User: What is the target, and where is the binding site?

Reply: It is a Roadblock/LC7 domain-containing protein from Comamonadaceae. The site spans a helix, neighbouring strands and adjoining loops. All structures and binding outcomes here come from computation, not measurement.

User: The target sequence is MTTVEAFIYQLAAFPGVEGCALVDADTGMAWHHAGSMPDMEQIGEASIEFWRVHKRLSSHFRDFGNFNSSAHSFANRVIALFPCSREPALVLVCVATKGNIDWVRWGEKLAGLKHALALPRDQHLAGG

The starting minibinder is MSDLSKEELEALLNILEHFLFAVDMRMSEYKASPDPDSEETKKKLKQLEKEEDFLRSLIEEVEKAIEEAEEEEDED

Here is the predicted structure of the unmutated complex.
Amino acid sequence: MTTVEAFIYQLAAFPGVEGCALVDADTGMAWHHAGSMPDMEQIGEASIEFWRVHKRLSSHFRDFGNFNSSAHSFANRVIALFPCSREPALVLVCVATKGNIDWVRWGEKLAGLKHALALPRDQHLAGG
Amino acid sequence: MSDLSKEELEALLNILEHFLFAVDMRMSEYKASPDPDSEETKKKLKQLEKEEDFLRSLIEEVEKAIEEAEEEEDED
Repeated sequence: MTTVEAFIYQLAAFPGVEGCALVDADTGMAWHHAGSMPDMEQIGEASIEFWRVHKRLSSHFRDFGNFNSSAHSFANRVIALFPCSREPALVLVCVATKGNIDWVRWGEKLAGLKHALALPRDQHLAGG
Repeated sequence: MSDLSKEELEALLNILEHFLFAVDMRMSEYKASPDPDSEETKKKLKQLEKEEDFLRSLIEEVEKAIEEAEEEEDED
């Protein structure tokens, strides 16, 4: 299990989190996914379209500062998207229940994933 | 809160949960910053903690009001 893959399992293991997928925004394909959500890979890949909309429209929001995340609220769940790296263009998709989730600790773990992705390519190469 | 319908309370809860998520994510960003122990970062974290506490207390009140509305619906 790669370091990046291990982060995905850890992020998906938080109470209230039903799944996570690390999706390549250029290919539309998930590198890794984890969690109890049965179709997490498919949900992650479908959800990348939310990020692609933000990217296409980003010139309208240049003065708003950096894009940090988006959250898409459903009756029972939230889908949240977090850009994790630019090259390759990776986005973390998180499906979670509504309620008492420790997003602070989850976000600290997400920062660890982003740091791991920023390391030299031979340490986290998708081929290994 | 007693003047709001169950539907209005559920909409309010959704809004409050969205704000709580945003506050918590911002807290995580400061905690993961390169200089998490700076006085500026500590000050911002303390303010965000106050906002988090306020939002959690409001959410609890709204959830309680929704439960009360549900109990009233179950009575004939």

Each round changes the binder, building on the running best. Does Phe21Leu strengthen binding?

Reply: No, predicted binding gets weaker. Phe21, on the binder's first helix, rests against the target's Phe82 and Trp103. With leucine, the binder cannot be placed confidently. The smaller side chain probably fills this aromatic patch less well.

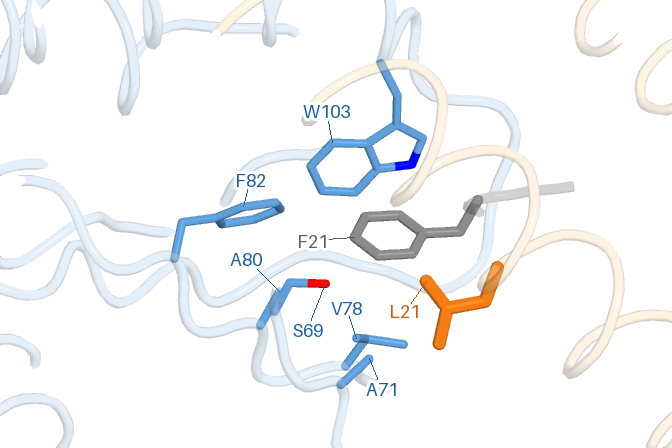
Phe21Leu near target Phe82 and Trp103, with the old side chain gray, the new one orange and target residues blue. In every panel, a dashed line is a polar contact in that particular model; only those that persist from model to model count as bonds in the text.

User: Does Phe21Tyr/Asp24Glu/Glu29Phe represent an improvement?

Reply: No, a predicted regression. Besides Phe21's contacts, the starting binder has Asp24 against target Trp103 and Val104, and Glu29 grazing target Asn68. The variant has no reliable pose, and no single change can be blamed.

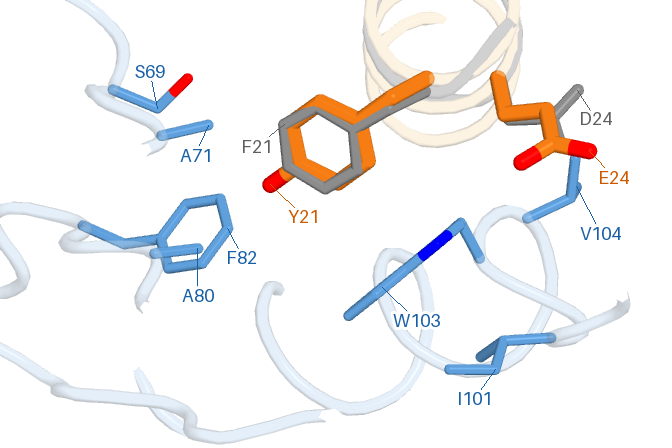
Phe21Tyr and Asp24Glu laid onto the earlier pose, near target Phe82, Trp103 and Val104.

User: Would Glu17Ile/Met25Lys be expected to raise or lower binding?

Reply: Lower it, most likely. Glu17 skims the target's Lys98 and Gly99, while Met25 lies against its Phe82. The variant's placement is uncertain. Putting lysine's charge on a hydrophobic surface could be costly, but that change is not isolated.

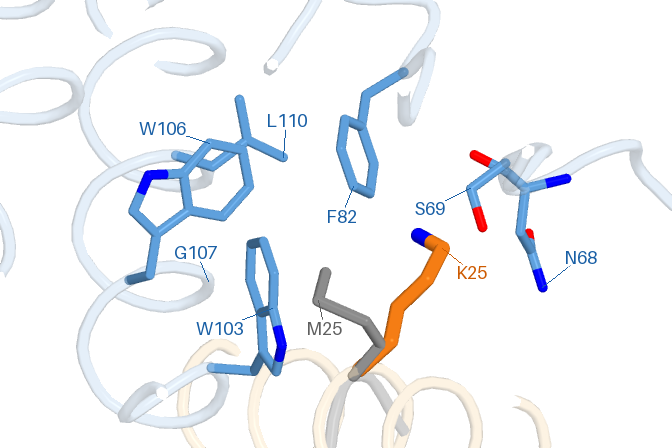
Met25Lys laid onto the earlier pose, near target Phe82, Trp103 and Trp106.

User: Is Asn14Asp going to bind worse?

Reply: No, it is predicted to bind better, and becomes the running best. Asn14 hydrogen-bonds to the target's Ser73 and Lys98. Aspartate keeps the Ser73 bond and forms a salt bridge with Lys98, so adding a complementary charge at the same size plausibly explains the gain.

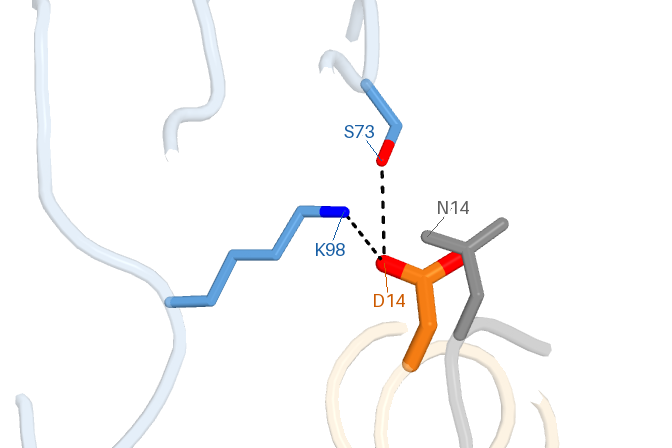
Asn14Asp beside target Ser73 and Lys98.

User: Does Asp14Trp/Ser28Asn/Lys31Asn improve recognition of the target?

Reply: No, predicted recognition worsens sharply, with no dependable pose. Tryptophan cannot make Asp14's salt bridge. Asparagine adds bulk where Ser28 sits against target Val104, Gly107 and Glu108, and removes the charge that pairs Lys31 with Glu108. Any of these could contribute.

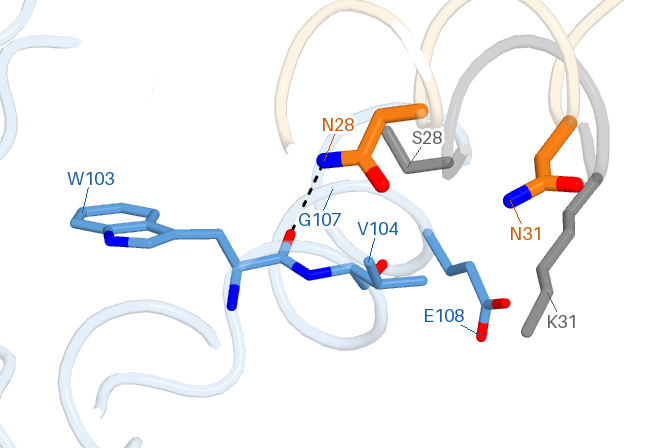
Ser28Asn and Lys31Asn near target Val104, Gly107 and Glu108.

User: Does binding get worse or better with Phe21Tyr alone?

Reply: Much worse, the prediction says. Phe21's fit against target Phe82 and Trp103 gives way to an uncertain placement. Tyrosine adds only a hydroxyl, which suggests a snug, nonpolar spot with little tolerance for an extra polar group.

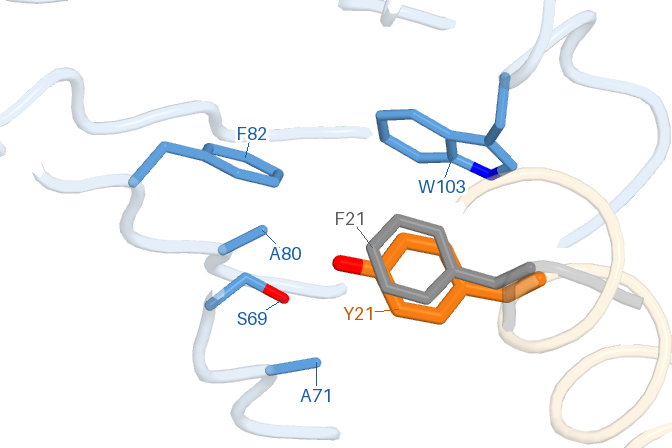
Phe21Tyr near target Ala71, Phe82 and Trp103.

User: Does Glu17Tyr/His18Leu/Asp24Glu strengthen binding?

Reply: Yes, predicted binding strengthens greatly, making this the running best. Tyr17 lies along the target's Gly99 and Asn100, where glutamate rested only on Gly99. Leu18 brushes target Ser73 and Val78, much as histidine brushed Ala71 and Ser73. The longer Glu24 retains contact with target Trp103 and Val104 and hydrogen-bonds to the Trp103 backbone, despite the like charge of target Asp102 nearby.

Elsewhere, the binder's Asp14 settles against Lys98, its Met25 reaches Trp103, and its Arg56 gains a hydrogen bond to Asn100. The credit belongs to the combination.

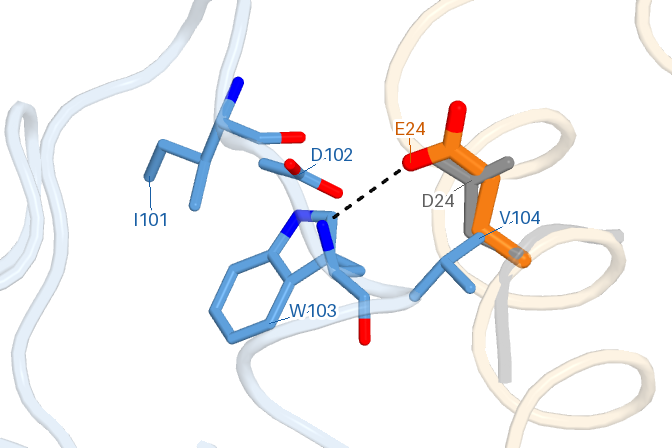
Asp24Glu beside target Asp102, Trp103 and Val104.

User: Is Asp14Trp/Phe21Tyr/Glu24Leu an improvement?

Reply: No, a large predicted regression, without a trustworthy pose. It removes the charge facing target Lys98 and the carboxylate that bonds to the target's Trp103 backbone. It also includes Phe21Tyr, which is unfavorable alone.

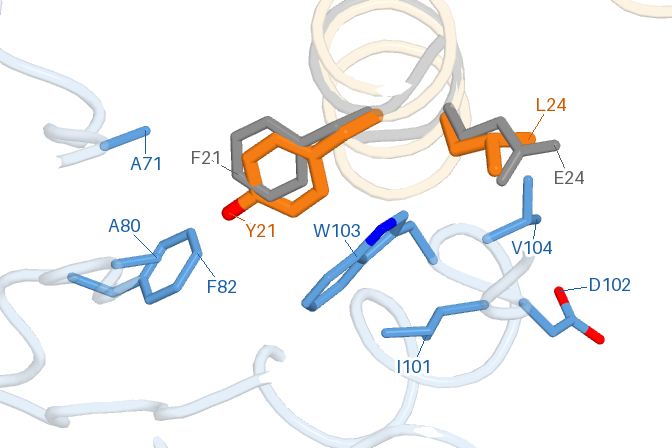
Phe21Tyr and Glu24Leu laid onto the earlier pose, near target Phe82, Trp103 and Val104.

User: Would Phe21Arg/Ser28Leu raise or lower binding?

Reply: Lower it substantially, by prediction, and the pose is unresolved. Arginine brings charge to the target's aromatic Phe82 and Trp103, while leucine may crowd its Val104 and Gly107, where serine fits. Their separate effects are unknown.

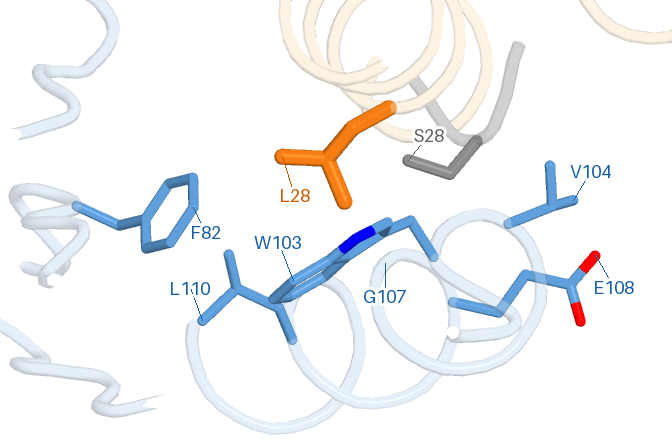
Ser28Leu near target Val104, Gly107 and Glu108.

User: Is Tyr17Lys going to bind worse?

Reply: Yes, worse in the model. Lysine hydrogen-bonds to the target's Lys98 backbone but gives up tyrosine's contact with Gly99 and Asn100. The binder's Asp14 also fits less closely against Lys98, and its Arg56 loses the Asn100 bond. The new bond apparently cannot replace a broad ring lying on the loop.

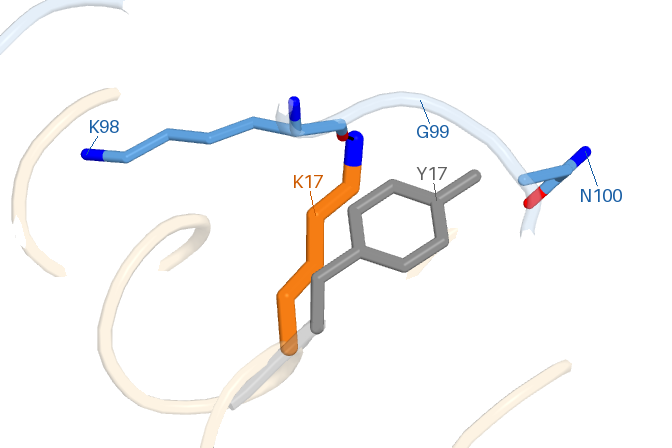
Tyr17Lys beside target Lys98, Gly99 and Asn100.

User: Does Tyr17Ser improve recognition?

Reply: No, computed recognition is far worse. Serine leaves target Gly99 and Asn100 and only grazes Lys98. The binder's Asp14 loosens against Lys98, and its Met25 loses target Trp103 and Trp106. Tyrosine's ring thus seems to help seat the whole helix.

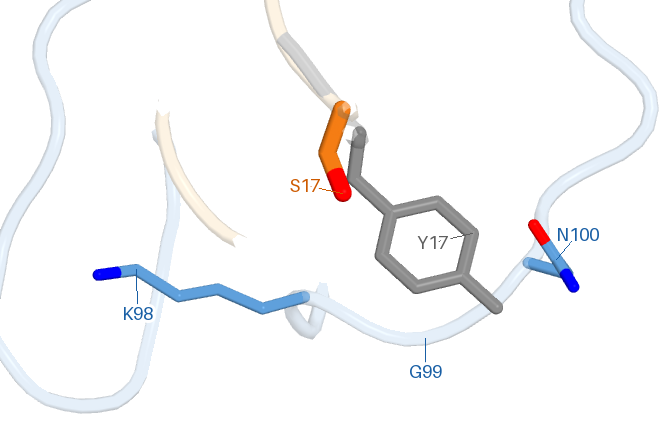
Tyr17Ser beside target Lys98, Gly99 and Asn100.

User: Is binding worse or better with Glu24Thr?

Reply: Much worse, most likely, and the model settles on no clear pose. Threonine removes the like charge near target Asp102, but is probably too short to reproduce glutamate's bond to the Trp103 backbone. Reach seems to matter more than that repulsion.

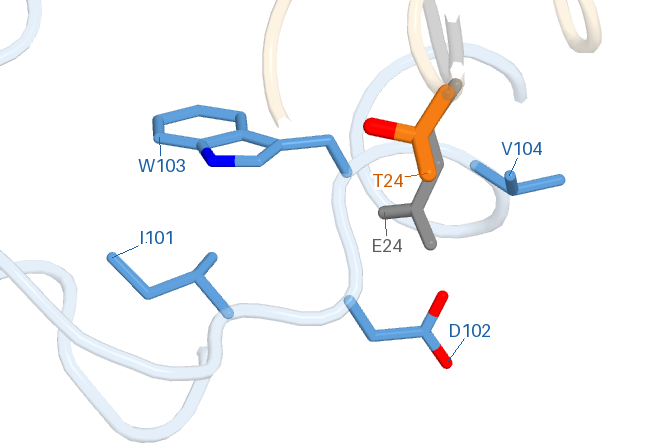
Glu24Thr near target Asp102, Trp103 and Val104.

User: Does Leu18Phe strengthen binding?

Reply: No, modelled binding gets weaker. Leucine only brushes the target's strands, whereas phenylalanine presses on Ala71 and Val78. Farther along, the binder's Lys31 loses contact with target Glu108. The ring may shift the helix, though the contacts do not fully explain the loss.

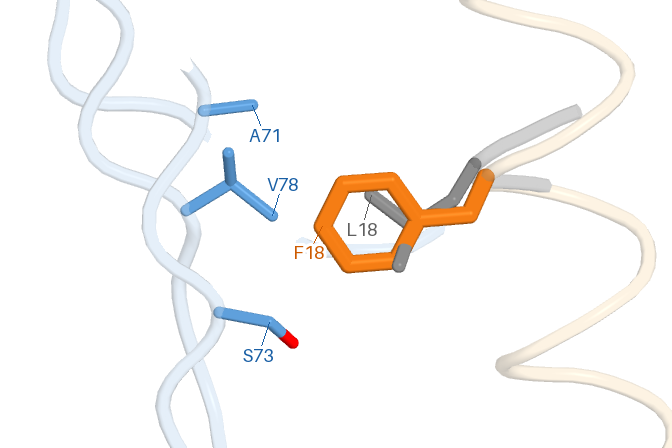
Leu18Phe beside target Ala71, Ser73 and Val78.

User: Does Glu24His/Glu29Arg/Lys31Asp represent an improvement?

Reply: No, a steep predicted regression, with the binder's position in doubt. Histidine replaces the glutamate bonded to target Trp103, arginine reverses a charge near target Asn68, and aspartate puts a negative charge where Lys31 meets target Glu108. Repulsion there is plausible but not isolated.

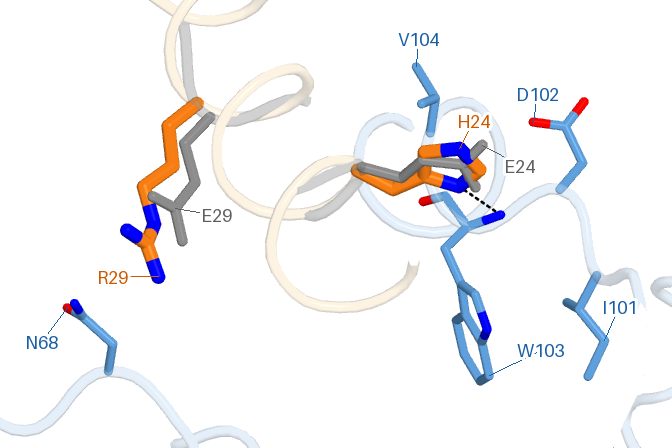
Glu24His and Glu29Arg near target Asn68, Asp102 and Trp103.

User: Would Ala32Thr/Lys50Glu raise or lower binding?

Reply: Raise it, according to the prediction, so both carry forward. Ala32 just reaches target Ala111, while the larger threonine nestles against Glu108 and Ala111, although the binder's Lys31 loses its Glu108 contact. Position 50, on the second helix, has no lasting target contact either way. Threonine offers the visible explanation, but the charge reversal may also matter.

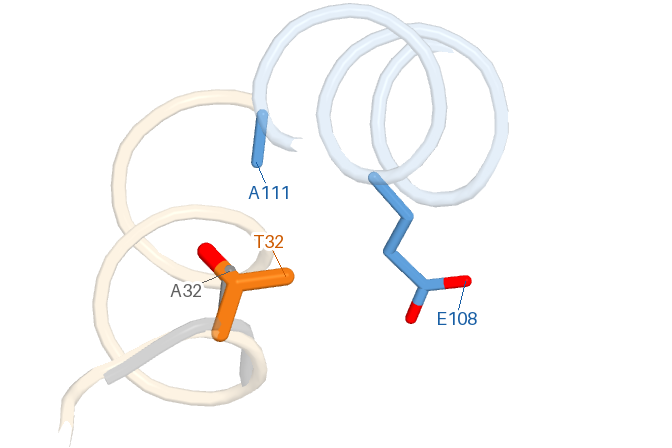
Ala32Thr beside target Glu108 and Ala111.

User: Is Leu16Phe going to bind worse?

Reply: No, it is expected to bind about equally. Neither side chain consistently touches the target, so the ring presumably has nothing to add. The running best stays.

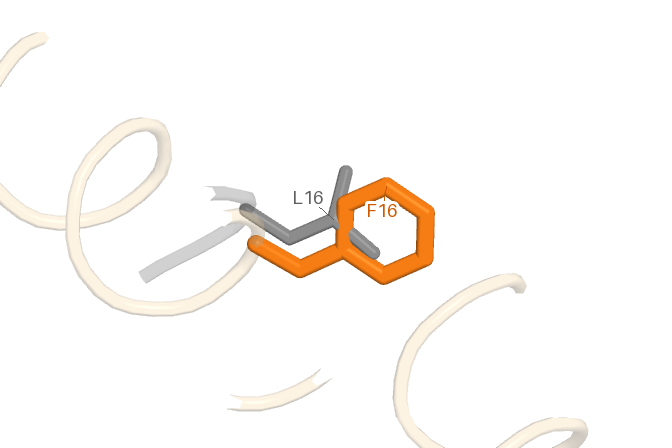
Leu16Phe, with no target residue close enough to be drawn.

User: Does Asp14Phe/Lys31Arg improve recognition?

Reply: No, predicted recognition falls greatly. Phe14 still lies against target Lys98 but cannot form a salt bridge. Arg31 keeps lysine's contact with target Val104 and gains a salt bridge to Glu108. The lost Lys98 pairing may outweigh the new one, though neither change is tried alone.

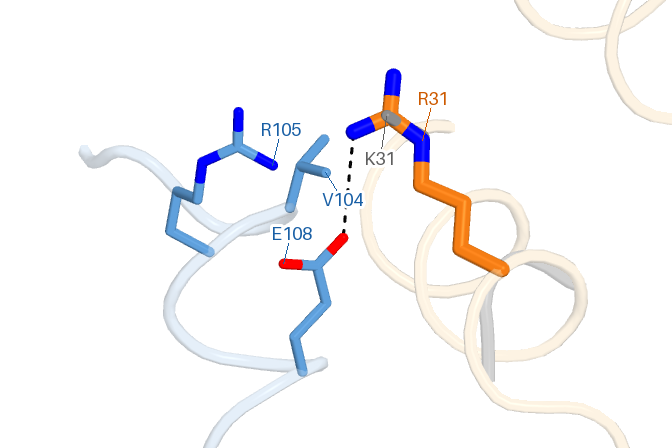
Lys31Arg near target Val104, Arg105 and Glu108.

User: Is binding worse or better with Tyr17Arg/Arg26His/Ser28Asn?

Reply: Far worse, by prediction, with no convincing pose. The binder gives up its ring on target Gly99 and Asn100 and enlarges the residue facing target Val104 and Gly107, while Arg26 has no stable contact to lose. Losing tyrosine may suffice, judging from the lysine and serine variants.

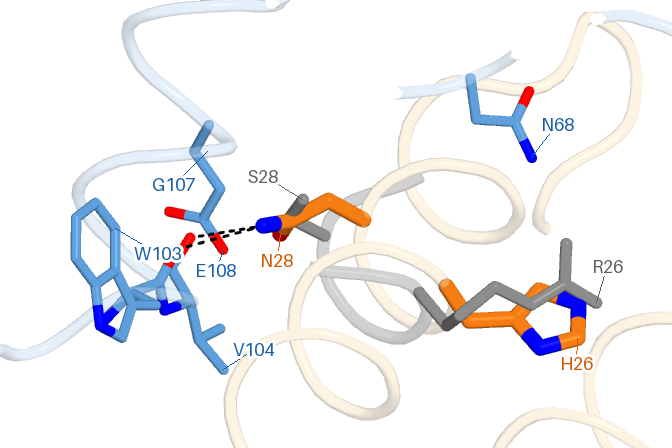
Ser28Asn and Arg26His near target Asn68, Val104 and Gly107.

User: Does Lys6Leu/Arg56Lys/Ile66Val strengthen binding?

Reply: No, predicted binding stays about the same. Positions 6 and 66 make no persistent target contact before or after. Lysine at 56 loses arginine's hydrogen bond to target Asn100, suggesting that this bond is dispensable. The running best stays.

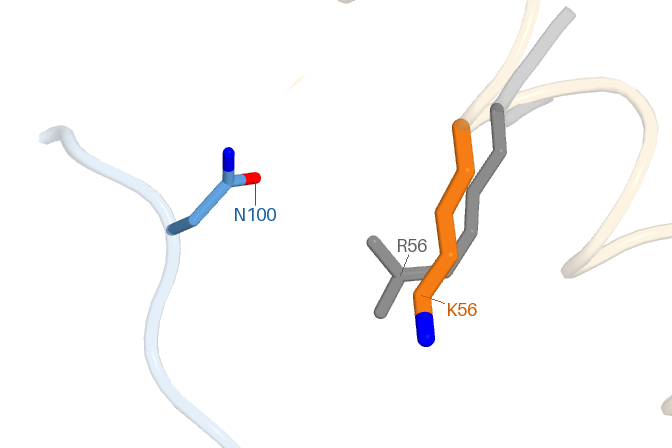
Arg56Lys near target Asn100.

User: Which design is best overall?

Reply: The one carrying Asn14Asp/Glu17Tyr/His18Leu/Asp24Glu/Ala32Thr/Lys50Glu. It is predicted to bind far better than the start, with a confidently modelled interface.

Its sequence is MSDLSKEELEALLDILYLFLFAVEMRMSEYKTSPDPDSEETKKKLKQLEEEEDFLRSLIEEVEKAIEEAEEEEDED

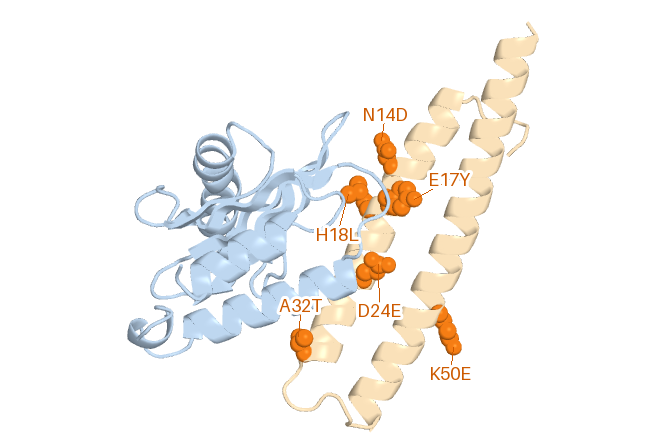
The final complex, with the target pale blue, the binder pale orange and side chains that differ from the start as orange spheres.

User: What does this target want from a binder?

Reply: The predictions favor an interface carried by the binder's first helix. They favor aspartate at 14 to pair with target Lys98, tyrosine at 17 to cover Gly99 and Asn100, phenylalanine at 21 against Phe82 and Trp103, and glutamate at 24 to reach the Trp103 backbone.

With less certainty, since the evidence comes from combined changes, they favor hydrophobic methionine at 25 among the target's aromatic residues, small serine at 28 facing Gly107, and threonine at 32 against Glu108 and Ala111. Met27 and Lys31 complete the binder's contact with target Val104.

They argue against a smaller or more polar residue at 21, losing the ring at 17, threonine at 24 and phenylalanine at 18. Every variant with an aromatic residue at 14 or a larger one at 28 also fares much worse in prediction, though always alongside other changes.